The binder covered a broad, helical face of its target, a tetratricopeptide repeat protein from Actinomycetes. This surface ran from a tryptophan, across a strip of isoleucines and leucines, to a nonpolar patch edged by asparagines, with charged side chains along its margins.

Target sequence, possibly one domain of the protein: MVGLGLLLDEKDLPEEAKHWIRKAAKKSDSEAMLILAILLRNTGHLEEAEHWLRKAVEQGNTNASVALGLLLQDTERTEEAEHWLRKAADAGNTIAMNNLGALLRETGRAEEAGHWFRLALKAQDSD

Starting binder sequence: SEDEEDEELAKEMLKEFRPLVLNFLAPGSGHDTKELNEIAKRFRKLLKEFLEERRRRREEERRQ

In silico complex, binder last:
Amino acid sequence: MVGLGLLLDEKDLPEEAKHWIRKAAKKSDSEAMLILAILLRNTGHLEEAEHWLRKAVEQGNTNASVALGLLLQDTERTEEAEHWLRKAADAGNTIAMNNLGALLRETGRAEEAGHWFRLALKAQDSD
Amino acid sequence: SEDEEDEELAKEMLKEFRPLVLNFLAPGSGHDTKELNEIAKRFRKLLKEFLEERRRRREEERRQ
């Protein structure tokens, strides 16, 4: 369920939000692309959400790589999800390290998961 | 121009959303429909506040 009762009750506001965020995304603002994808995912537009996430990843946004991995994981594309989470984790994204660890544990690779959880803890302490 | 003002306001709004995005991406949070709805609701509230501020600023400029 894509949160139908909350967003569809205010029809003009979701479209107005998409309009404003789409303007920023056209200027290659990767945070705008990420937020647009979150809005699109919440309204059930998964293919368009993935499109914008991939564009944000091309701009170097590692949080978009995390969001892309989560979308792929939720749509049963687990091997692709691991790829994007690992790429962001290798780049030092702490959120990605934790999400990658969770994915690895879920798929039976507990020792490898532990490695990533420990790296995430070290990155948080450095912060 | 109006397009330049809109772009700048959108950038300011995006900075306000960064903590919400990070919460969405946290493990166990980022793919639950309930949490997506809460983030979308907060996003809509913040967007509404920024658009009201934008409207007020344009009204003040026209009064000069």
């Amino acid at each position: 369920m894509v949160g139908l009762g909350l967003l569809l009750d205010e029809k003009d506001l979701p479209e107005e939000a998409k309009h404003w965020i789409r303007k920023a995304a056209k200027k290659s603002d990767s945070e705008a692309m990420l937020i647009l994808a979150i809005l699109l995912r919440n309204t059930g537009h998964l293919e368009e959400a993935e499109h914008w996430l991939r564009k944000a990843v091309e701009q170097g946004n590692t949080n978009a790589s995390v969001a892309l991995g989560l979308l792929l994981q939720d749509t049963e594309r687990t091997e692709e999800a691991e790829h994007w989470l690992r790429k962001a984790a290798d780049a030092g994204n702490t959120i990605a390290m934790n999400n990658l660890g969770a994915l690895l544990r879920e798929t039976g690779r507990a020792e490898e998961a532990g490695h990533w959880f420990r790296l995430a803890l070290k990155a948080q302490d450095s912060d | 121009s109006e397009d330049e003002e809109d772009e700048e306001l959108a950038k300011e709004m995006l900075k306000e959303f960064r903590p919400l995005v990070l919460n969405f991406l946290a493990p166990g949070s980022g793919h639950d429909t309930k949490e997506l709805n809460e983030i979308a609701k907060r996003f809509r509230k913040l967007l509404k506040e920024f658009l009201e501020e934008r409207r007020r600023r344009r009204e003040e400029e026209r009064r000069q």

The 64-residue minibinder consisted of two helices joined by a loop. A script chose mutations, and each trial applied them to the best design so far, called the reference. All structures and changes in binding described here were computed, and none was measured.

## Trial 1: Positions 24 and 37

Binder Phe24, which rested on target Ile38, went to Met, and Asn37, which grazed target Val2, Gly3 and Asn42, went to Ser. The variant was predicted to bind on par with the reference and was not kept. Met24 only brushed target Asn42 and Leu70, and Ser37 had no lasting partner, so neither original side chain seemed essential at this stage.

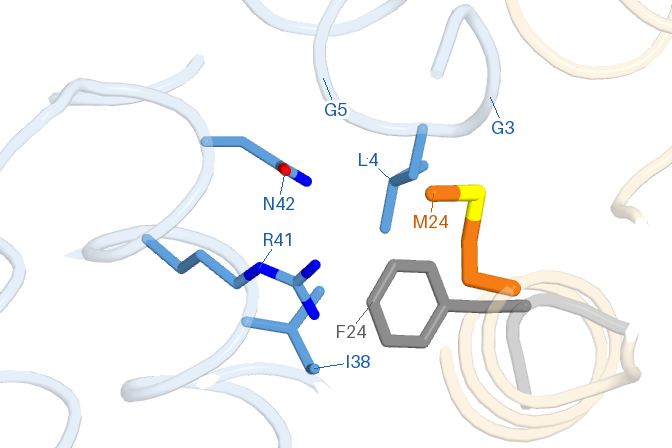
Phe24 to Met near target Ile38, Arg41 and Asn42, with the old side chain gray, the new one orange and target residues blue. These views use one predicted model apiece and draw its polar contacts as dashes; the text follows the consensus of the predictions, so the two can differ.

## Trial 2: Positions 6, 7, 25 and 37

The binder mutations were Asp6 to Ile, Glu7 to Tyr, Leu25 to Val and Asn37 to Trp. Asp6 had touched target Trp20 and paired with Lys23, while Glu7 and Asn37 made only light contacts. Leu25 sat among target Asn63, Val66, Ala67 and Ile95, its backbone hydrogen-bonded to Asn99. Predicted binding worsened, and the reference stayed. No reliable pose emerged, leaving the shorter reach of valine as just one possible cause.

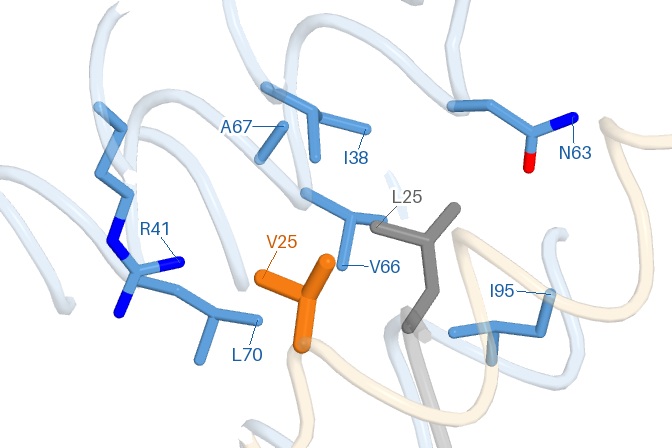
Leu25 to Val near target Asn63, Val66, Ala67 and Ile95.

## Trial 3: Positions 14, 26, 31 and 51

This trial combined Leu14 to Pro, Ala26 to Leu, His31 to Phe and Leu51 to Ile. Binder Leu14 had lain against target Ala32 and Ile35, and Leu51 against target Glu16 and Trp20; the two loop residues made glancing contacts. Set against the reference, the variant bound more weakly in the prediction and was dropped. Its placement was uncertain, but proline, which lacks a backbone NH, may have disrupted the first helix.

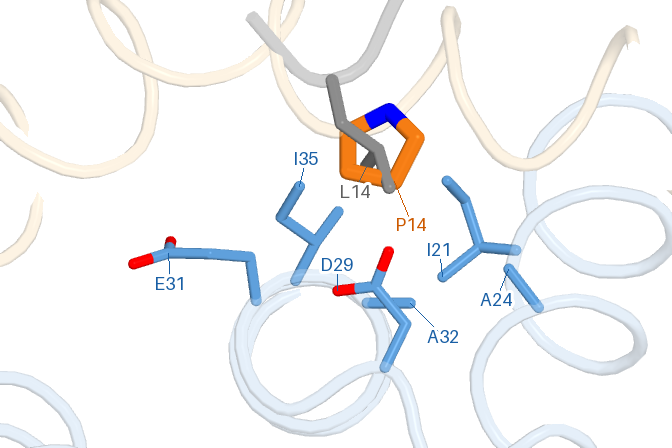
Leu14 to Pro near target Glu31, Ala32 and Ile35.

## Trial 4: Positions 25 and 47

Binder Leu25, seated by target Val66 and Ala67, went to Ala, and Leu47, on target Ala17, went to Trp. Weaker binding was expected, so the reference stood. The complex could not be modelled with confidence. Alanine may have left its patch unfilled, or tryptophan may have crowded the second helix's contact.

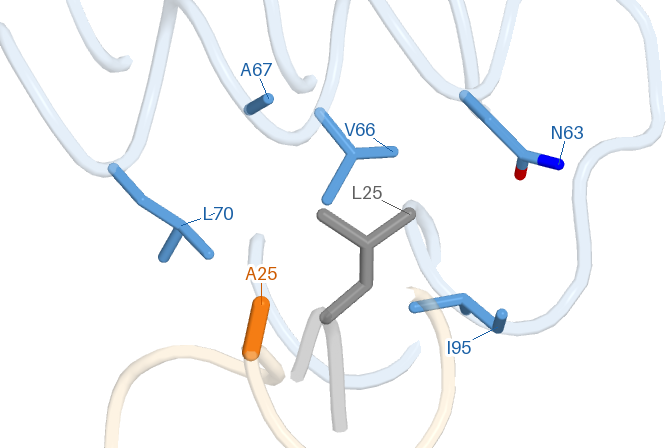
Leu25 to Ala, laid onto the earlier design's pose, near target Val66, Ala67 and Ile95.

## Trial 5: Positions 26 and 43

Binder Ala26, which skimmed target Ile95 and Asn99, went to Gln, and Phe43, on target Ile35, went to Met. Computed binding improved, and this variant became the reference. Gln26 remained peripheral, whereas Met43 reached target Ile38 as well as Ile35. A flexible side chain may have fitted these branched residues better, although neither mutation was tested alone. The gain came despite lost contacts, including the salt bridge from binder Asp6 to target Lys23.

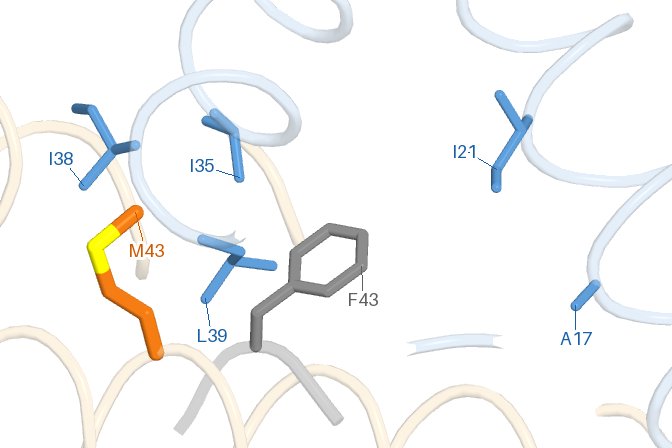
Phe43 to Met near target Ile35, Ile38 and Leu39.

## Trial 6: Positions 25 and 58

Binder Leu25, in the patch around target Val66, went to Trp, and Arg58, which had no regular partner, went to Tyr. Compared with the reference, the variant was predicted to bind far more weakly and was discarded. There was no dependable pose to explain this, though the indole ring was plausibly too large for leucine's site.

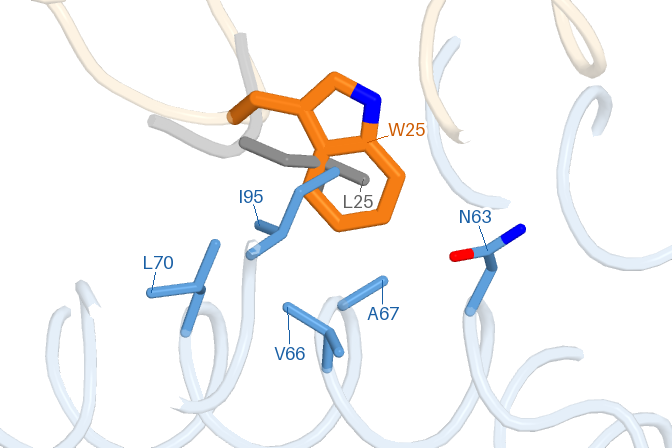
Leu25 to Trp near target Val66, Ala67, Leu70 and Ile95.

## Trial 7: Position 51

Binder Leu51, then resting on target Ala17, went to Ala. Binding was expected to match that of the reference, which was retained. Ala51 met target Pro14, and binder Arg44 picked up target Leu13, so small adjustments may have made up for the lost bulk.

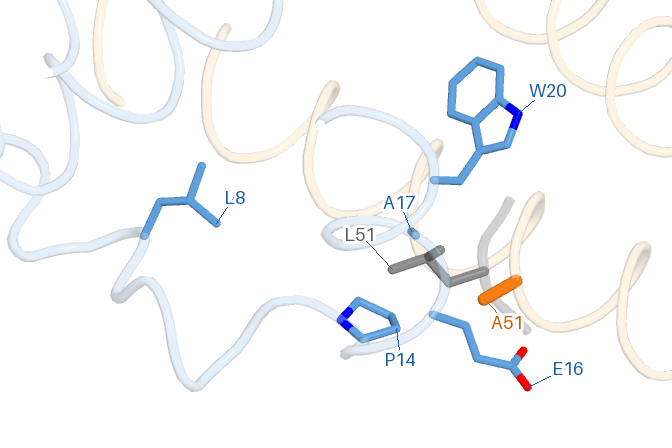
Leu51 to Ala near target Pro14, Glu16, Ala17 and Trp20.

## Trial 8: Positions 26, 28, 47 and 58

The mutations were Gln26 to Phe, Gly28 to Pro, Leu47 to Gln and Arg58 to Met. Binder Gln26 had grazed target Ile95 and Asn99, and Leu47 target Leu39; the others had no stable contacts. Modelled binding worsened sharply, and none was carried forward. With the pose unresolved, a constrained loop and a polar group on a nonpolar face were both possible explanations.

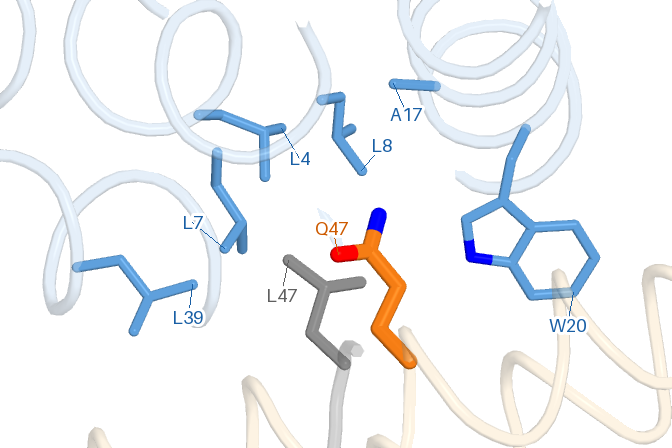
Leu47 to Gln, laid onto the earlier design's pose, near target Ala17, Trp20 and Leu39.

## Trial 9: Positions 9, 17, 26 and 43

Leu9 to Val and Gln26 to Glu, at binder positions then making little or no contact, accompanied Phe17 to Asn and Met43 to Tyr. Phe17 and Met43 had both covered target Ile35, with Met43 also on Ile38. Against the reference, predicted binding was much weaker, and the variant was rejected. No trustworthy pose was found, but more polar side chains probably suited the isoleucine strip poorly.

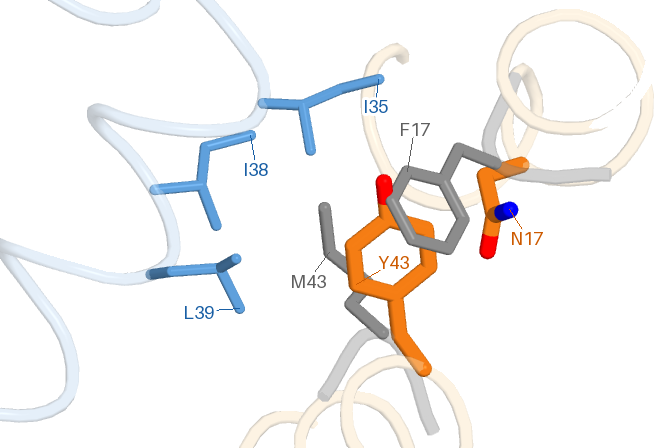
Met43 to Tyr and Phe17 to Asn, laid onto the earlier design's pose, near target Ile35, Ile38 and Leu39.

## Trial 10: Positions 14 and 44

Binder Leu14, then against target Glu31, went to Met, and Arg44, against target Leu39, went to Asp. The variant was expected to bind about as well as the reference and did not replace it. Met14 lay on target Ala32 and Ile35, apparently a workable nonpolar substitute, while Asp44 only skirted target Asp12 and Pro14.

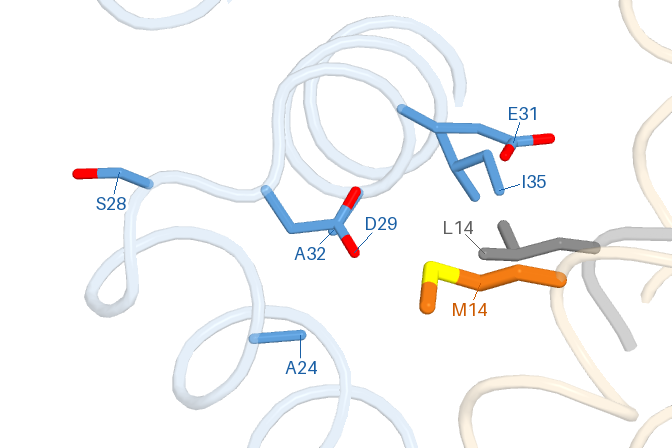
Leu14 to Met near target Glu31, Ala32 and Ile35.

## Trial 11: Positions 22 and 50

Binder Leu22, lightly touching target Asn63 and Ile95, went to Tyr, and Phe50, on target Trp20, went to Trp. Computed binding worsened, leaving the reference in place. Tyr22 leaned on target Ile95 and Trp50 stayed on Trp20, but the binder shifted, separating its Ala10 from target Trp20 and its Phe24 from target Arg41. The larger rings may have pushed it out of a better fit.

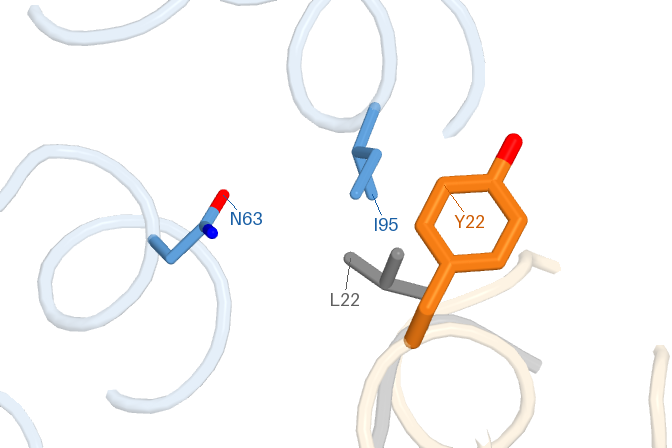
Leu22 to Tyr near target Asn63 and Ile95.

## Trial 12: Positions 18 and 24

Binder Arg18, salt-bridged to target Glu31, went to Gln, and Phe24, on target Ile38 and Arg41, went to Tyr. Variant and reference were predicted to bind about equally, so the reference remained. Gln18 lost steady contact, while Tyr24 kept target Ile38 and hydrogen-bonded to Arg41. Either the effects offset each other or both were small.

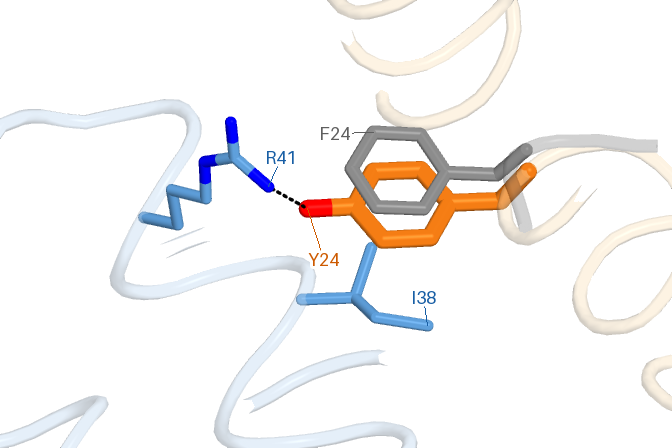
Phe24 to Tyr near target Ile38 and Arg41.

## Trial 13: Positions 10, 17, 50 and 51

The mutations were Ala10 to Leu, Phe17 to Leu, Phe50 to Tyr and Leu51 to Val. Binder Ala10 and Phe50 had contacted target Trp20, Phe17 target Ile35, and Leu51 target Ala17. Stronger binding was predicted, and all were carried forward. Leu10 spanned target Trp20 and Ile21, Leu17 held Ile35, Val51 met Glu16 and Ala17, and Tyr50 eased away from Trp20. Fuller packing at position 10 may have helped, but its share could not be separated.

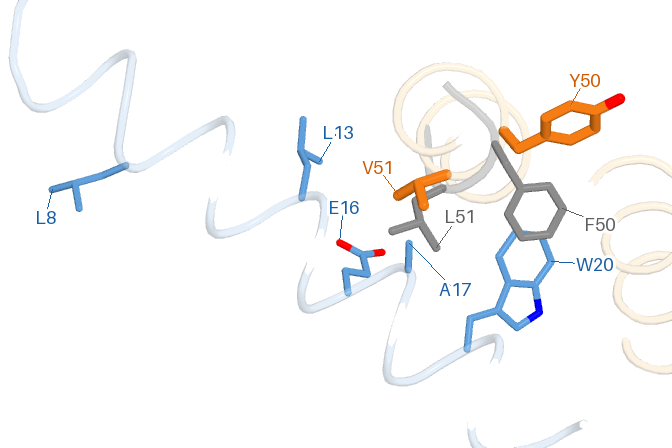
Leu51 to Val and Phe50 to Tyr near target Glu16, Ala17 and Trp20.

## Trial 14: Position 44

Binder Arg44, now without a consistent target partner, went to Asp on its own. Predicted binding worsened, and arginine was kept. Asp44 also had no partner, and binder Leu14 lost target Ile35. Contacts at position 44 did not explain the result; aspartate's low helix propensity or its negative charge might have contributed.

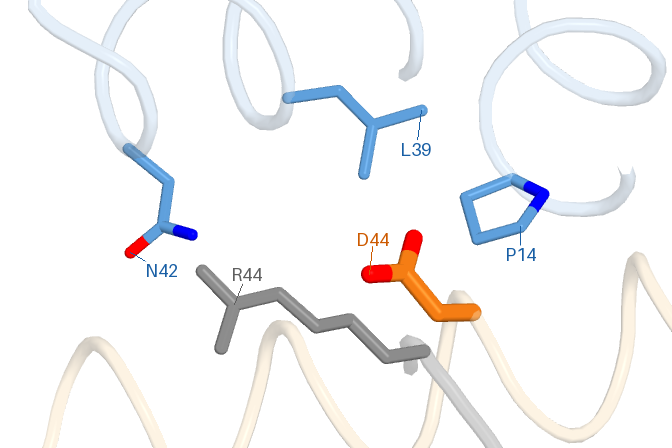
Arg44 to Asp near target Pro14, Leu39 and Asn42.

## Trial 15: Positions 14, 24, 25 and 26

This trial made Leu14 to Val, Phe24 to Asp, Leu25 to Met and Gln26 to Met. On the target, these binder residues had respectively met Ala32 and Ile35, rested on Ile38, filled the Val66 patch, and brushed Ile95 and Asn99. Beside the reference, the variant was modelled as binding far more weakly and was dropped. Yet Asp24 formed a salt bridge with target Arg41, both methionines reached target Ile95, and Val14 kept target Ile35. The new contacts may have failed to repay the uncovering of target Ile38, though no single cause was isolated.

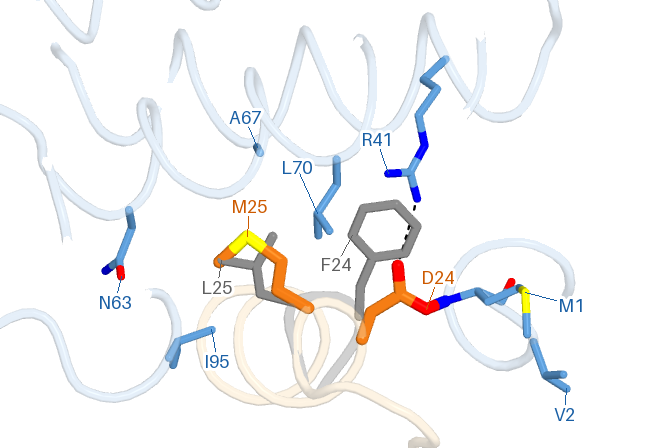
Leu25 to Met and Phe24 to Asp near target Arg41, Asn63, Leu70 and Ile95.

## Trial 16: Position 52

Binder Glu52, which just reached target Leu13, went to Arg. The variant was expected to bind more strongly and became the reference. Arg52 formed a salt bridge with target Glu10 and lay along Leu13. Reversing the charge probably suited this acidic edge, while arginine's long stem supplied nonpolar contact.

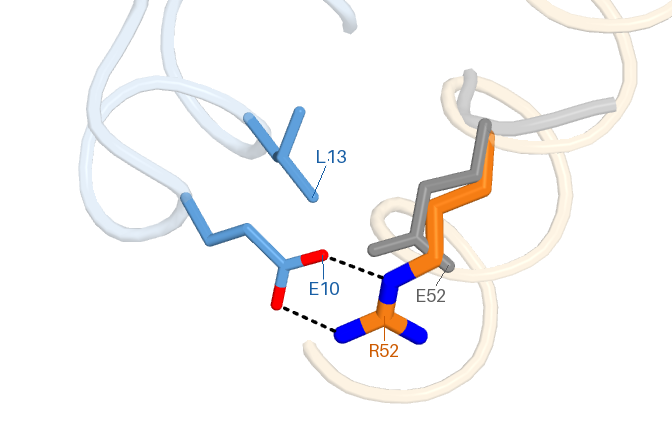
Glu52 to Arg near target Glu10 and Leu13.

## Trial 17: Position 24

Binder Phe24, now against target Ile38, Arg41 and Asn42, went to Tyr alone. Computed binding worsened greatly, and phenylalanine stayed. Tyr24 kept target Ile38 and hydrogen-bonded to Asn42 but left Arg41. Elsewhere, binder Leu10 and Met13 lost target Ile21, and binder Met43 lost target Leu39. Despite some added contacts, accommodating the hydroxyl may have disturbed distant packing. Tyrosine had been tolerated in trial 12, so its cost apparently depended on the surrounding sequence.

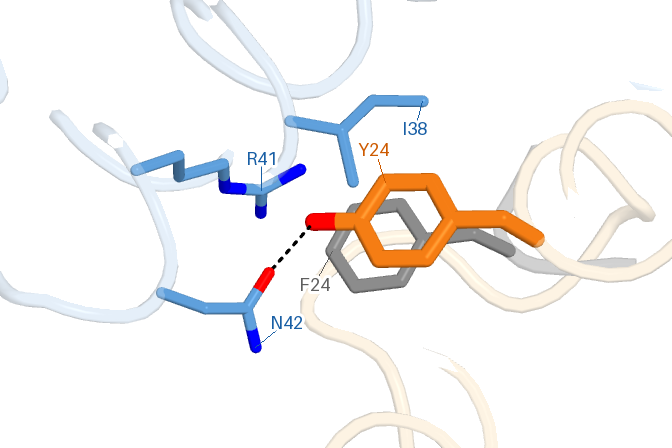
Phe24 to Tyr near target Ile38, Arg41 and Asn42.

## Trial 18: Positions 24 and 30

Phe24 to Tyr, at the same site over target Ile38, was joined by Gly30 to Gln, at a binder loop position then lacking steady contact. Relative to the reference, the variant was predicted to bind more weakly and was set aside. Tyr24 again bonded to target Asn42, and Gln30 hydrogen-bonded to target Gln73. The loss was milder than with tyrosine alone, suggesting that glutamine helped.

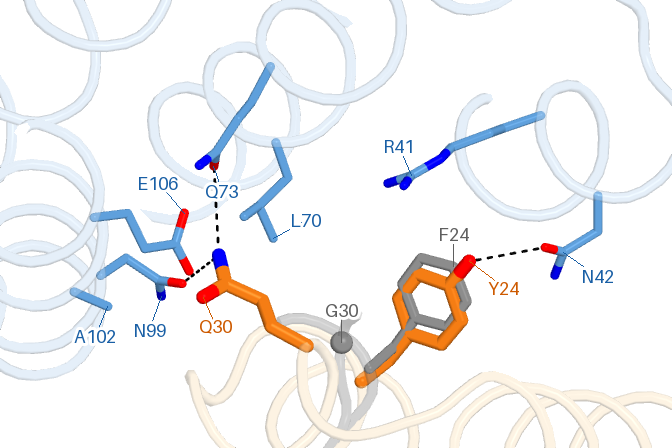
Phe24 to Tyr and Gly30 to Gln near target Arg41, Asn42, Leu70 and Gln73.

## Trial 19: Positions 23 and 30

Asn23 to Arg was paired with Gly30 to Gln; neither binder residue had a lasting target contact. The variant was predicted to bind more strongly and became the reference. Arg23 remained free, while Gln30 hydrogen-bonded to target Arg41 and rested on Leu70, and binder Val21 regained target Ile38. These contacts and the previous trial pointed to glutamine, although a contribution from Arg23 could not be excluded.

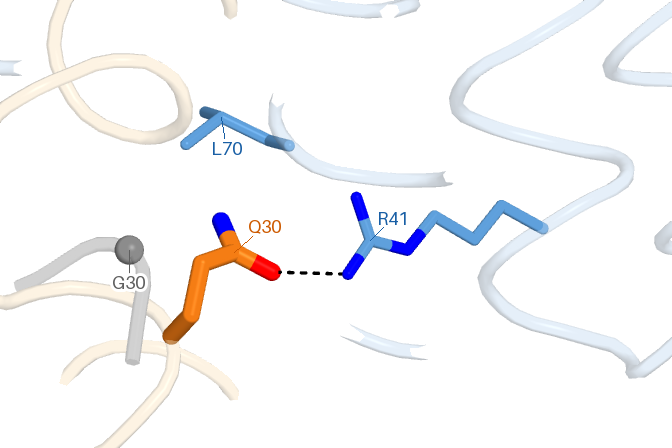
Gly30 to Gln near target Arg41 and Leu70.

## The final design and the target's preferences

The design from trial 19 was the best overall: SEDEEDEELLKEMLKELRPLVLRFLQPGSQHDTKELNEIAKRMRKLLKEYVRERRRRREEERRQ

It carried Ala10 to Leu, Phe17 to Leu, Asn23 to Arg, Ala26 to Gln, Gly30 to Gln, Phe43 to Met, Phe50 to Tyr, Leu51 to Val and Glu52 to Arg. Its predicted binding was far better than that of the starting design, and its interface was modelled with confidence.

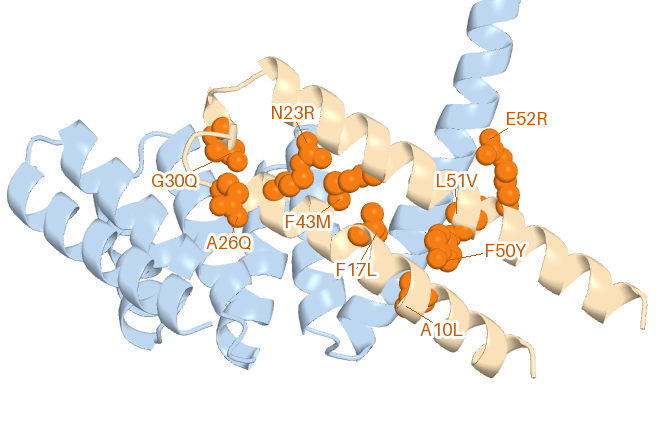
The final complex, with the target pale blue, the binder pale orange and side chains that differ from the start as orange spheres.

The predictions favored a continuous, mostly aliphatic binder face. Leu9, Leu10 and Met13 covered the region of target Trp20 and Ile21, while binder Leu14, Leu17, Val21, Met43 and Leu47 covered the strip from target Ala32 to Leu39. Binder Leu25 filled the patch at target Val66 and Ala67, with a backbone bond to Asn99. Every variant replacing it fared worse, although each also carried other mutations.

Around this core, the predictions favored polar partners: binder Gln30 beside target Arg41, and arginines at 52, 54 and 55 along the target's acidic edge. Only Arg52 was tested among those arginines, and in the final model it kept its contact with target Leu13 but not its salt bridge. Position 51 tolerated smaller nonpolar side chains.

Phenylalanine was the safest choice at binder position 24, where tyrosine became costly in the later design, and aspartate alone was disfavored at 44. Less certainly, the combined mutations argued against proline within the first helix, larger rings around the Val66 patch, and polar groups over the isoleucines. An added hydrogen bond or salt bridge did not reliably improve predicted binding when nonpolar packing was lost along with it.